# Edits to a minibinder against a bacterial antibiotic biosynthesis monooxygenase

The target is a bacterial antibiotic biosynthesis monooxygenase.

Target sequence: MYTLIARWTIKEDCAPQACTALRQLARAVRKNEPDTLLYLIHLPDPKGLSLPTQSPLVVTFFEVYRNKAAFLAHLNGKIFQAFVARHRDLFLTTTATGDDGKPVVSPFVLVDALRREAGYVRRAAATG

Starting binder: GLTIEELIKKQTKIYREQLKDLKKNASPEQVREFQERFQAAMERAKNDPELLEDILILLKFAV

Predicted complex (target, then binder):
Amino acid sequence: MYTLIARWTIKEDCAPQACTALRQLARAVRKNEPDTLLYLIHLPDPKGLSLPTQSPLVVTFFEVYRNKAAFLAHLNGKIFQAFVARHRDLFLTTTATGDDGKPVVSPFVLVDALRREAGYVRRAAATG
Amino acid sequence: GLTIEELIKKQTKIYREQLKDLKKNASPEQVREFQERFQAAMERAKNDPELLEDILILLKFAV
């Protein structure tokens, strides 16, 4: 299995639009990507306790793929690519020069690849 | 494919461009975290071309 956490940052004043787009993304991934085994999108809980205090604009993805190839297929797939093309302006982005010399604008994402050392998922926590 | 030295040079160039943009648009904490994580990733990967390719993928994409 290939497990990761990703953090994106929503732009100021874009949270309602970003949340709507993210819910649509999660539904499309669930419907169309059977090798994306878990795809959970979290916003900070305004009633939750966080230490240190977290930004209300940071979105946390918890993702599990069958393998690295399934992750790359999601990343390069039509669903995710259409999401980025349509909605990247709702998020913090960076620009770099692409291989063809043209600018490439990408969401700024911090990624942690993880290996499960221990634990389990109960049926009530999984959609199933 | 690219040598280890060519991969490091390419990634460092992309990183510098992204960092310049991030310093304008992100919090100081986000900038510092990006810098620290990139430096650690490059040190870990300096002799591993597969891991260097993975870093390049992550620099260019959301997940």

All structures and binding effects here are computed, and confirming them would take experiments.

## 1. L58M/A62H

The binder's L58 rests on target V111, and its A62 on target W8, F80 and P107. What does L58M/A62H do?

The prediction is essentially unchanged, so the starting design remains the current lead. M58 reaches target F71 as well as V111, while H62 only grazes the surface. A gain at one position may offset a loss at the other.

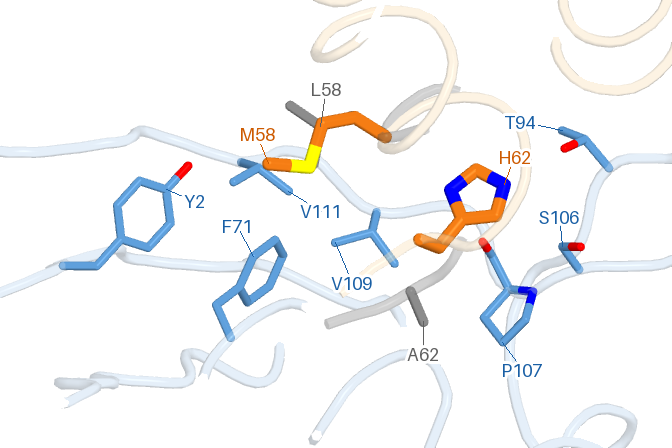
L58M/A62H near target Y2, F71, P107 and V111, with old side chains gray, new ones orange and target residues blue. Throughout, dashed lines are the polar contacts of just the one model drawn; only those that persist from model to model count as bonds in the text.

## 2. D21S/V63Q

Binder D21 touches target T94 and hydrogen-bonds to T95. Binder V63 touches target F71 and V111, and its backbone bonds to W8. How does D21S/V63Q fare?

It comes out ahead in the prediction and becomes the current lead. S21 fits against both threonines and keeps the bond to the T95 backbone, while Q63 moves to target V104. Binder A26 gains contact with target L92, and binder F61 with target W8 and V109. The binder may seat better overall, though neither edit can be credited alone.

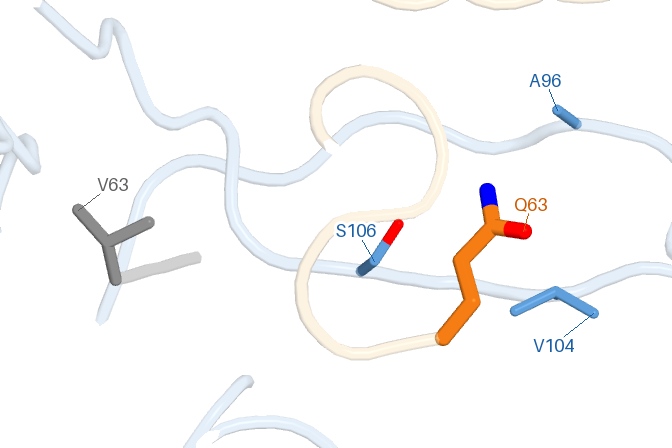
V63Q near target A96, V104 and S106, with the old binder overlaid on the new pose.

## 3. Y15F

Y15, in the binder's first helix, has no stable contact with the target. What follows when Y15F removes its hydroxyl?

Predicted binding stays about level, and the edit is not kept. F15 also stays clear of the target, suggesting that the hydroxyl matters little, although binder A26 loses touch with target L92.

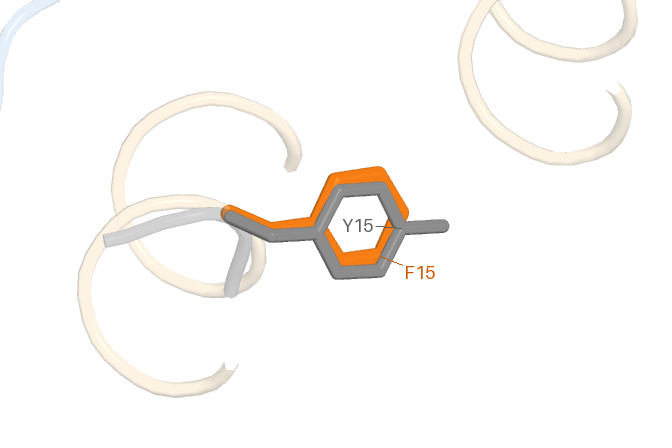
Y15F, with no target residue near enough to show.

## 4. E17D/L22F

Binder E17 touches target A96 and hydrogen-bonds to T97, while binder L22 nestles among target L92, T94 and F108. What is the effect of E17D/L22F?

The pair is computed to be strongly unfavorable. D17 preserves its contacts, but F22 misses L92, and binder S21, A26 and A62 each lose some packing. The ring may fit poorly where leucine sat, though a cost from D17 cannot be excluded.

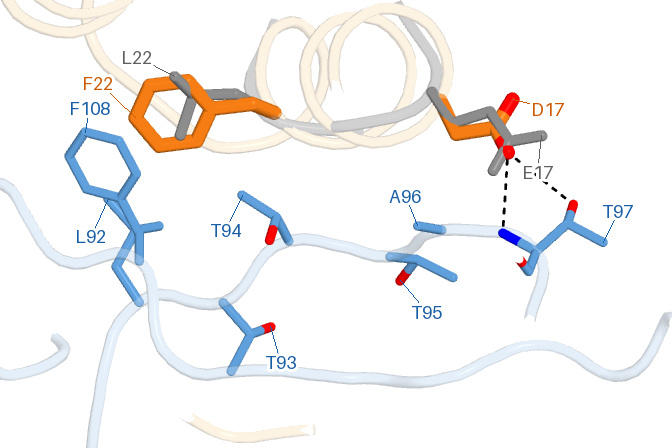
E17D/L22F beside target L92 through T97 and F108.

## 5. R37M

R37, in the binder's second helix, forms a salt bridge with target D112, bonds to the V111 backbone and touches L110, close to the like-charged R7. How does R37M compare?

It is a much poorer predicted binder, with no reliable placement on the target. Methionine is long but cannot supply arginine's charge or hydrogen bond, which probably outweigh any repulsion from R7.

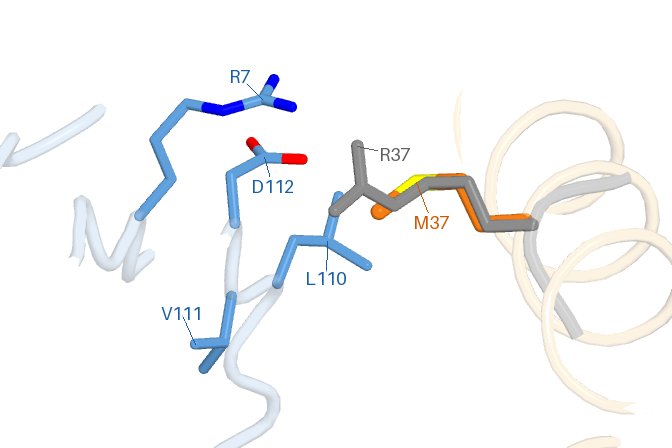
R37M overlaid on the earlier pose, near target R7, L110, V111 and D112.

## 6. L22D

What happens when L22D puts a short acid where the binder's leucine meets target L92, T94 and F108?

The variant falls far behind in the prediction, and its position on the target is uncertain. A likely cause is the cost of stripping water from a carboxylate beside nonpolar side chains.

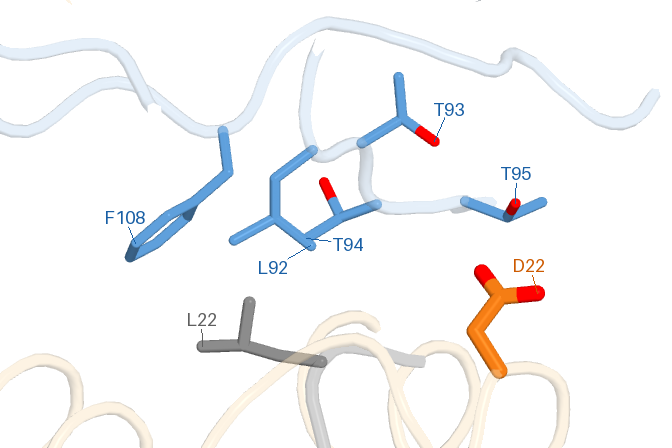
L22D overlaid on the earlier pose, near target L92, T94 and F108.

## 7. A26S

A26, in the loop after the binder's first helix, lies against target L92. Does the hydroxyl added by A26S matter?

This small edit is computed to be highly unfavorable. No dependable bound arrangement emerges, so contacts cannot explain the size of the loss. Serine may suit the neighboring leucine poorly or alter the loop's shape.

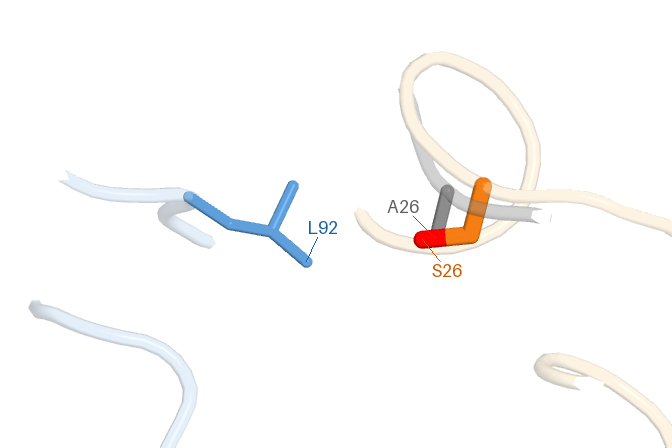
A26S overlaid on the earlier pose, beside target L92.

## 8. K10E/A62Q

Binder K10 forms a salt bridge with target D99, and binder A62 now touches target F80, V84 and P107. Where does K10E/A62Q land?

It comes out far behind in the prediction. E10 places a negative charge beside D99, while Q62 shifts to hydrogen bonds with target S106 and V109. Charge repulsion and the loss of alanine's packing could both contribute.

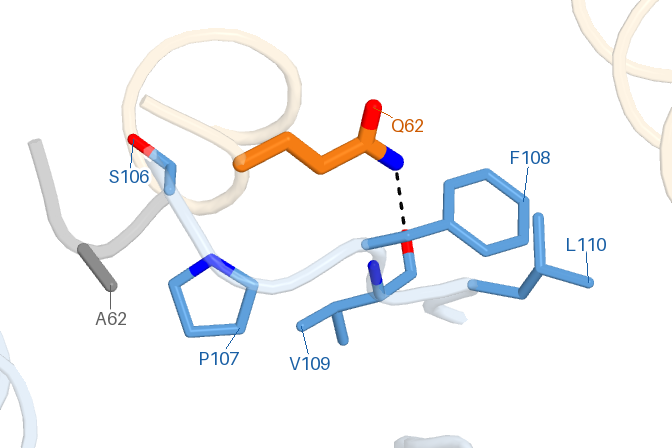
A62Q near target S106, P107 and V109, with the old binder overlaid on the new pose.

## 9. R37S/K60D

The binder's R37 and K60 pair with the target's D112 and D99, respectively. What comes of R37S/K60D?

The result is a far poorer predicted binder. Neither new residue holds a steady contact, and binder F61, A62 and Q63 lose some packing, although binder F34 gains target L110. The missing salt bridges are a plausible cause, but their shares cannot be separated here.

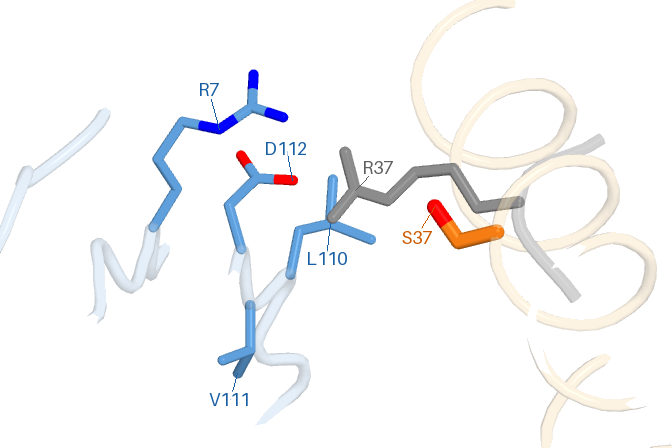
R37S near target R7, L110, V111 and D112.

## 10. L22E

Glutamate reaches farther than aspartate. How does L22E do at the binder's contact with target L92, T94 and F108?

The edit is computed to be very unfavorable and leaves no trustworthy model of the complex. Extra reach apparently does not make a charge acceptable on this largely nonpolar patch.

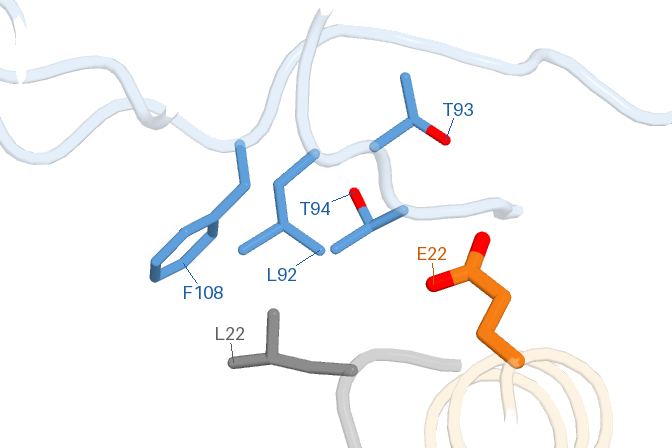
L22E overlaid on the earlier pose, near target L92, T94 and F108.

## 11. L22H/R37F

Binder L22 sits by target L92 and F108, and binder R37 bonds to target V111 and D112. What if L22H/R37F places rings at both sites?

In the prediction the variant trails far behind, without a well-defined binding position. Histidine is more polar than leucine, and phenylalanine cannot form a salt bridge, so either edit could be responsible.

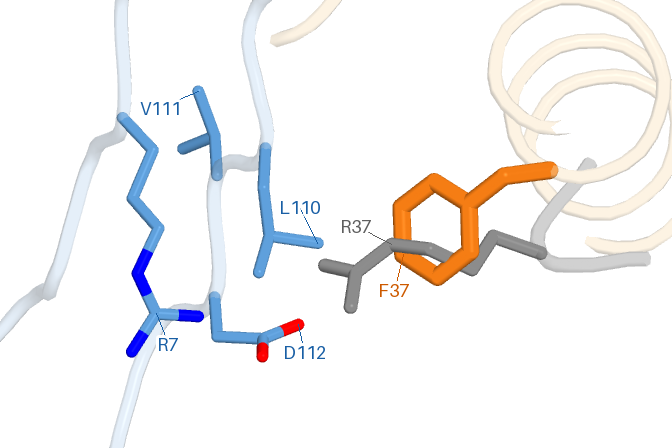
R37F near target R7, L110, V111 and D112.

## 12. F34E

F34, in the binder's second helix, leans on target F108. What does F34E change?

It makes a much poorer predicted binder. E34 finds no steady partner, and binder A26, Q30 and E33 lose their links to target L92, T9 and R7. The binder's third helix gains contacts, which suggests that the binder shifts once the aromatic pairing is gone.

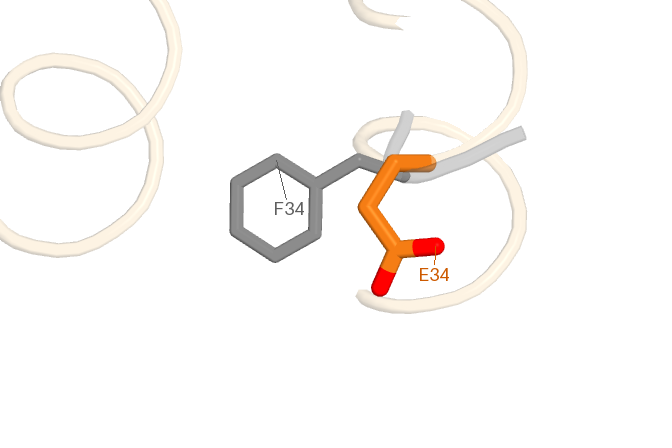
F34E, with the old binder overlaid on the new pose and no target residue close enough to draw.

## 13. L22V

L22V keeps the binder's side chain nonpolar but shortens it. How does valine compare with a leucine that spans target L92, T94 and F108?

It comes out behind in the prediction, though less severely than the acids. V22 touches only F108, while binder S21 loses packing on target T95 and binder A26 on target L92. This site seems to need reach as well as nonpolar character.

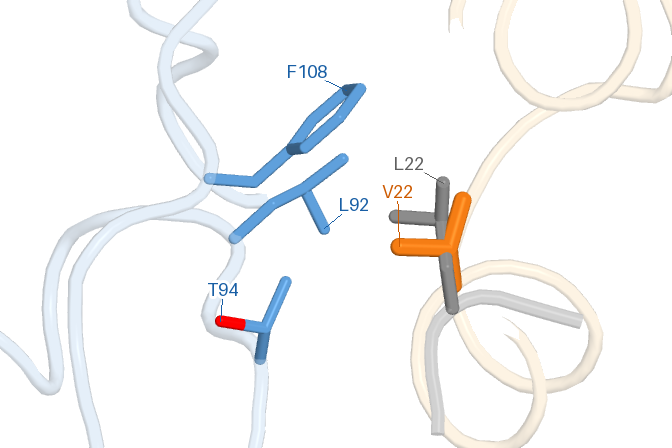
L22V near target L92, T94 and F108.

## 14. Q18F

Q18, in the binder's first helix, touches target T94. What does the aromatic ring of Q18F bring?

The computed effect is strongly unfavorable. F18 contacts target A96 as well as T94, but binder A62 loses target F80. The local contacts do not explain the drop; the ring may disturb seating elsewhere.

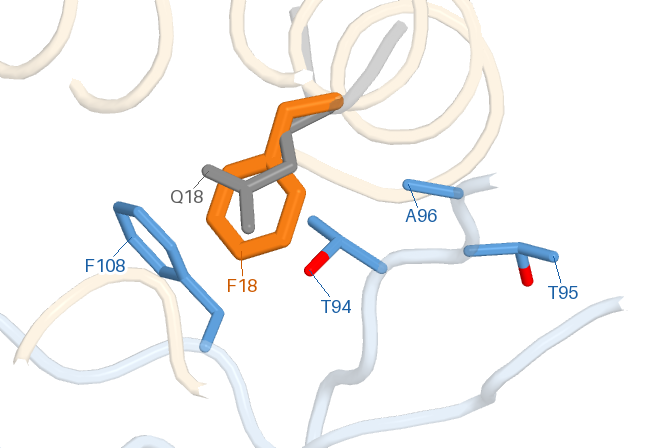
Q18F near target T94, T95, A96 and F108.

## 15. L58Y

L58, in the binder's third helix, contacts target V111. How does the larger side chain of L58Y fare?

The variant is a better predicted binder and becomes the current lead, alongside the retained D21S/V63Q. Y58 lies against target F71, V111 and A113 and hydrogen-bonds to Y2. Its ring probably covers more nonpolar surface while its hydroxyl finds a partner. Nearby, binder A62 takes over from binder F61 in touching target W8.

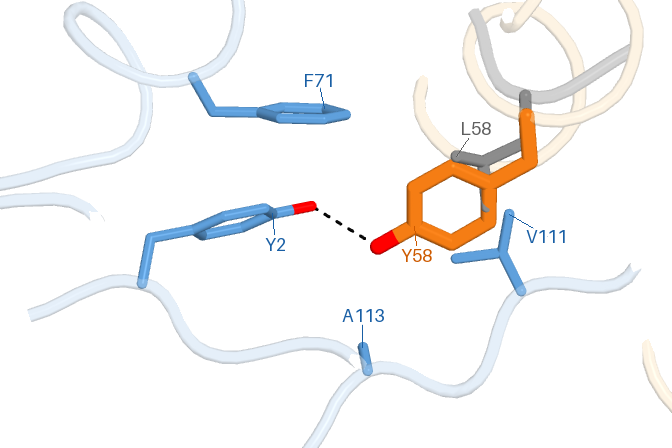
L58Y among target Y2, F71, V111 and A113.

## 16. N25F/F61E

Binder N25 only brushes target L92 and T93, whereas binder F61 sits among target F71, L75, F80, V109 and V111. What results from N25F/F61E?

It falls far behind the current lead in the prediction and cannot be placed with confidence. A charge in F61's hydrophobic pocket is the likelier cause, but neither edit is tested alone.

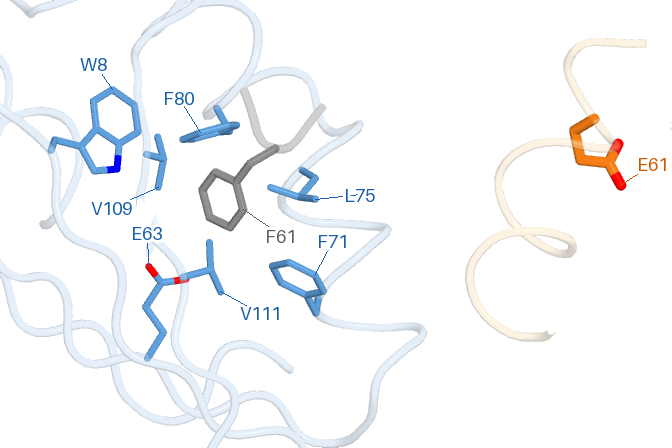
F61E overlaid on the earlier pose, among target F71, L75, F80, V109 and V111.

## 17. A62G

In the current lead, A62 fits against target W8, F80 and P107. What happens when A62G removes its methyl group?

The removal is computed to be highly unfavorable. G62 makes only glancing contacts, although binder F61 regains target W8. Glycine probably leaves a gap and loosens the binder's tail.

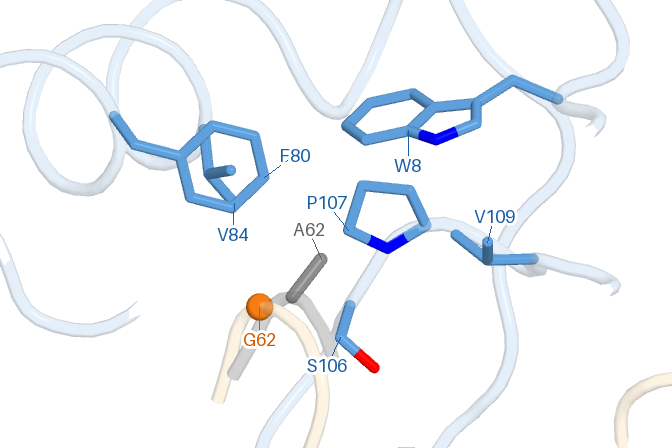
A62G near target W8, F80, V84 and P107.

## 18. A62E

How does A62E do in place of the same binder alanine, beside target W8, F80 and P107?

This is a far poorer predicted binder. E62 merely skims target Q81, V84 and S106. Binder K60 loses its salt bridge, and binder F61 loses target F71 and V111. The charge seems to be excluded from the nonpolar site, pulling its neighbors out of place.

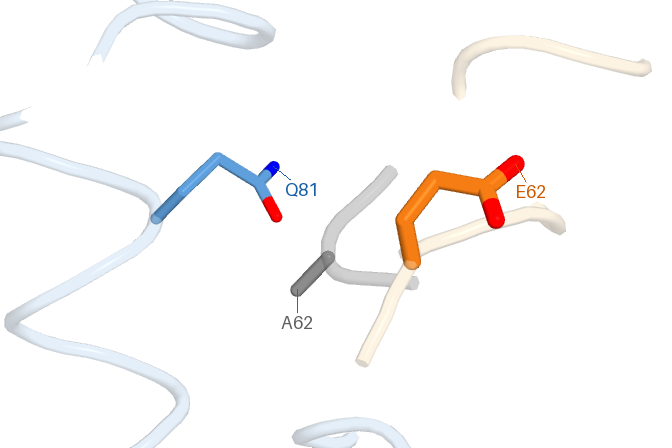
A62E near target Q81, with the old binder overlaid on the new pose.

## 19. E29A

E29, in the binder's second helix, makes no lasting contact with the target. Does E29A make a difference?

The edit is computed to be favorable and joins the current lead. A29 has no steady contact either, so the interface does not explain the gain. Alanine's preference for helices is one possible reason.

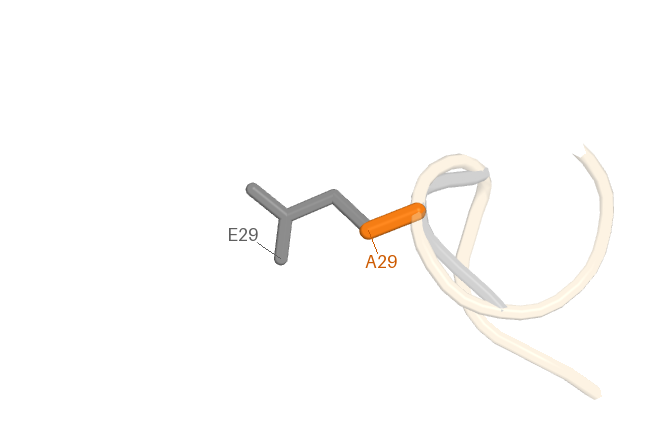
E29A, with no target residue near enough to show.

## What this target wants from a binder

The best design carries D21S/E29A/L58Y/V63Q and comes out far ahead of the start in the prediction.

Final binder: GLTIEELIKKQTKIYREQLKSLKKNASPAQVREFQERFQAAMERAKNDPELLEDILIYLKFAQ

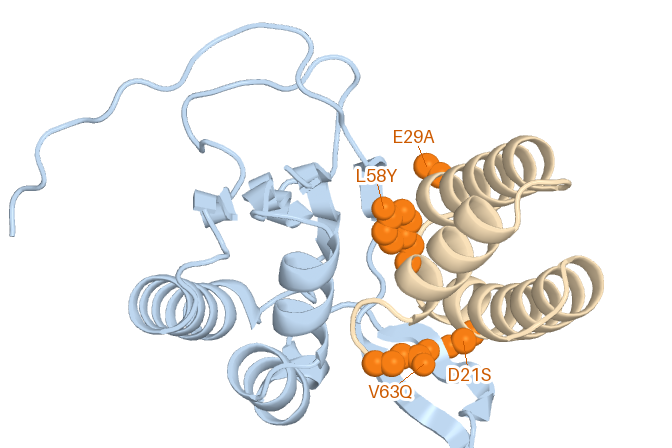
The final complex, with the target pale blue, the binder pale orange and the side chains of D21S/E29A/L58Y/V63Q as orange spheres.

The predictions favor two well-fitted nonpolar clusters. In one, binder L22, A26 and F34 cover target L92 and F108, with leucine preferred over shorter or acidic side chains at position 22. In the other, binder Y58, F61 and A62 meet the surface around target W8, F71, F80 and V111. This site favors an aromatic at 58 that can bond to target Y2, and appears to suit a hydrophobic ring at 61 and a small methyl group at 62.

Around these clusters, the predictions favor keeping positive charges: binder R37 facing target D112 and, on the evidence of paired edits, binder K10 and K60 facing target D99. Binder E17 and S21 supply hydrogen bonds along the target strand at T97 and T95. Serine at binder position 21 is favored jointly with glutamine at 63, and alanine is favored at 29.

The predictions argue against acids in either cluster, lost salt bridges, and, in the binder, phenylalanine at 18, serine at 26 or glycine at 62.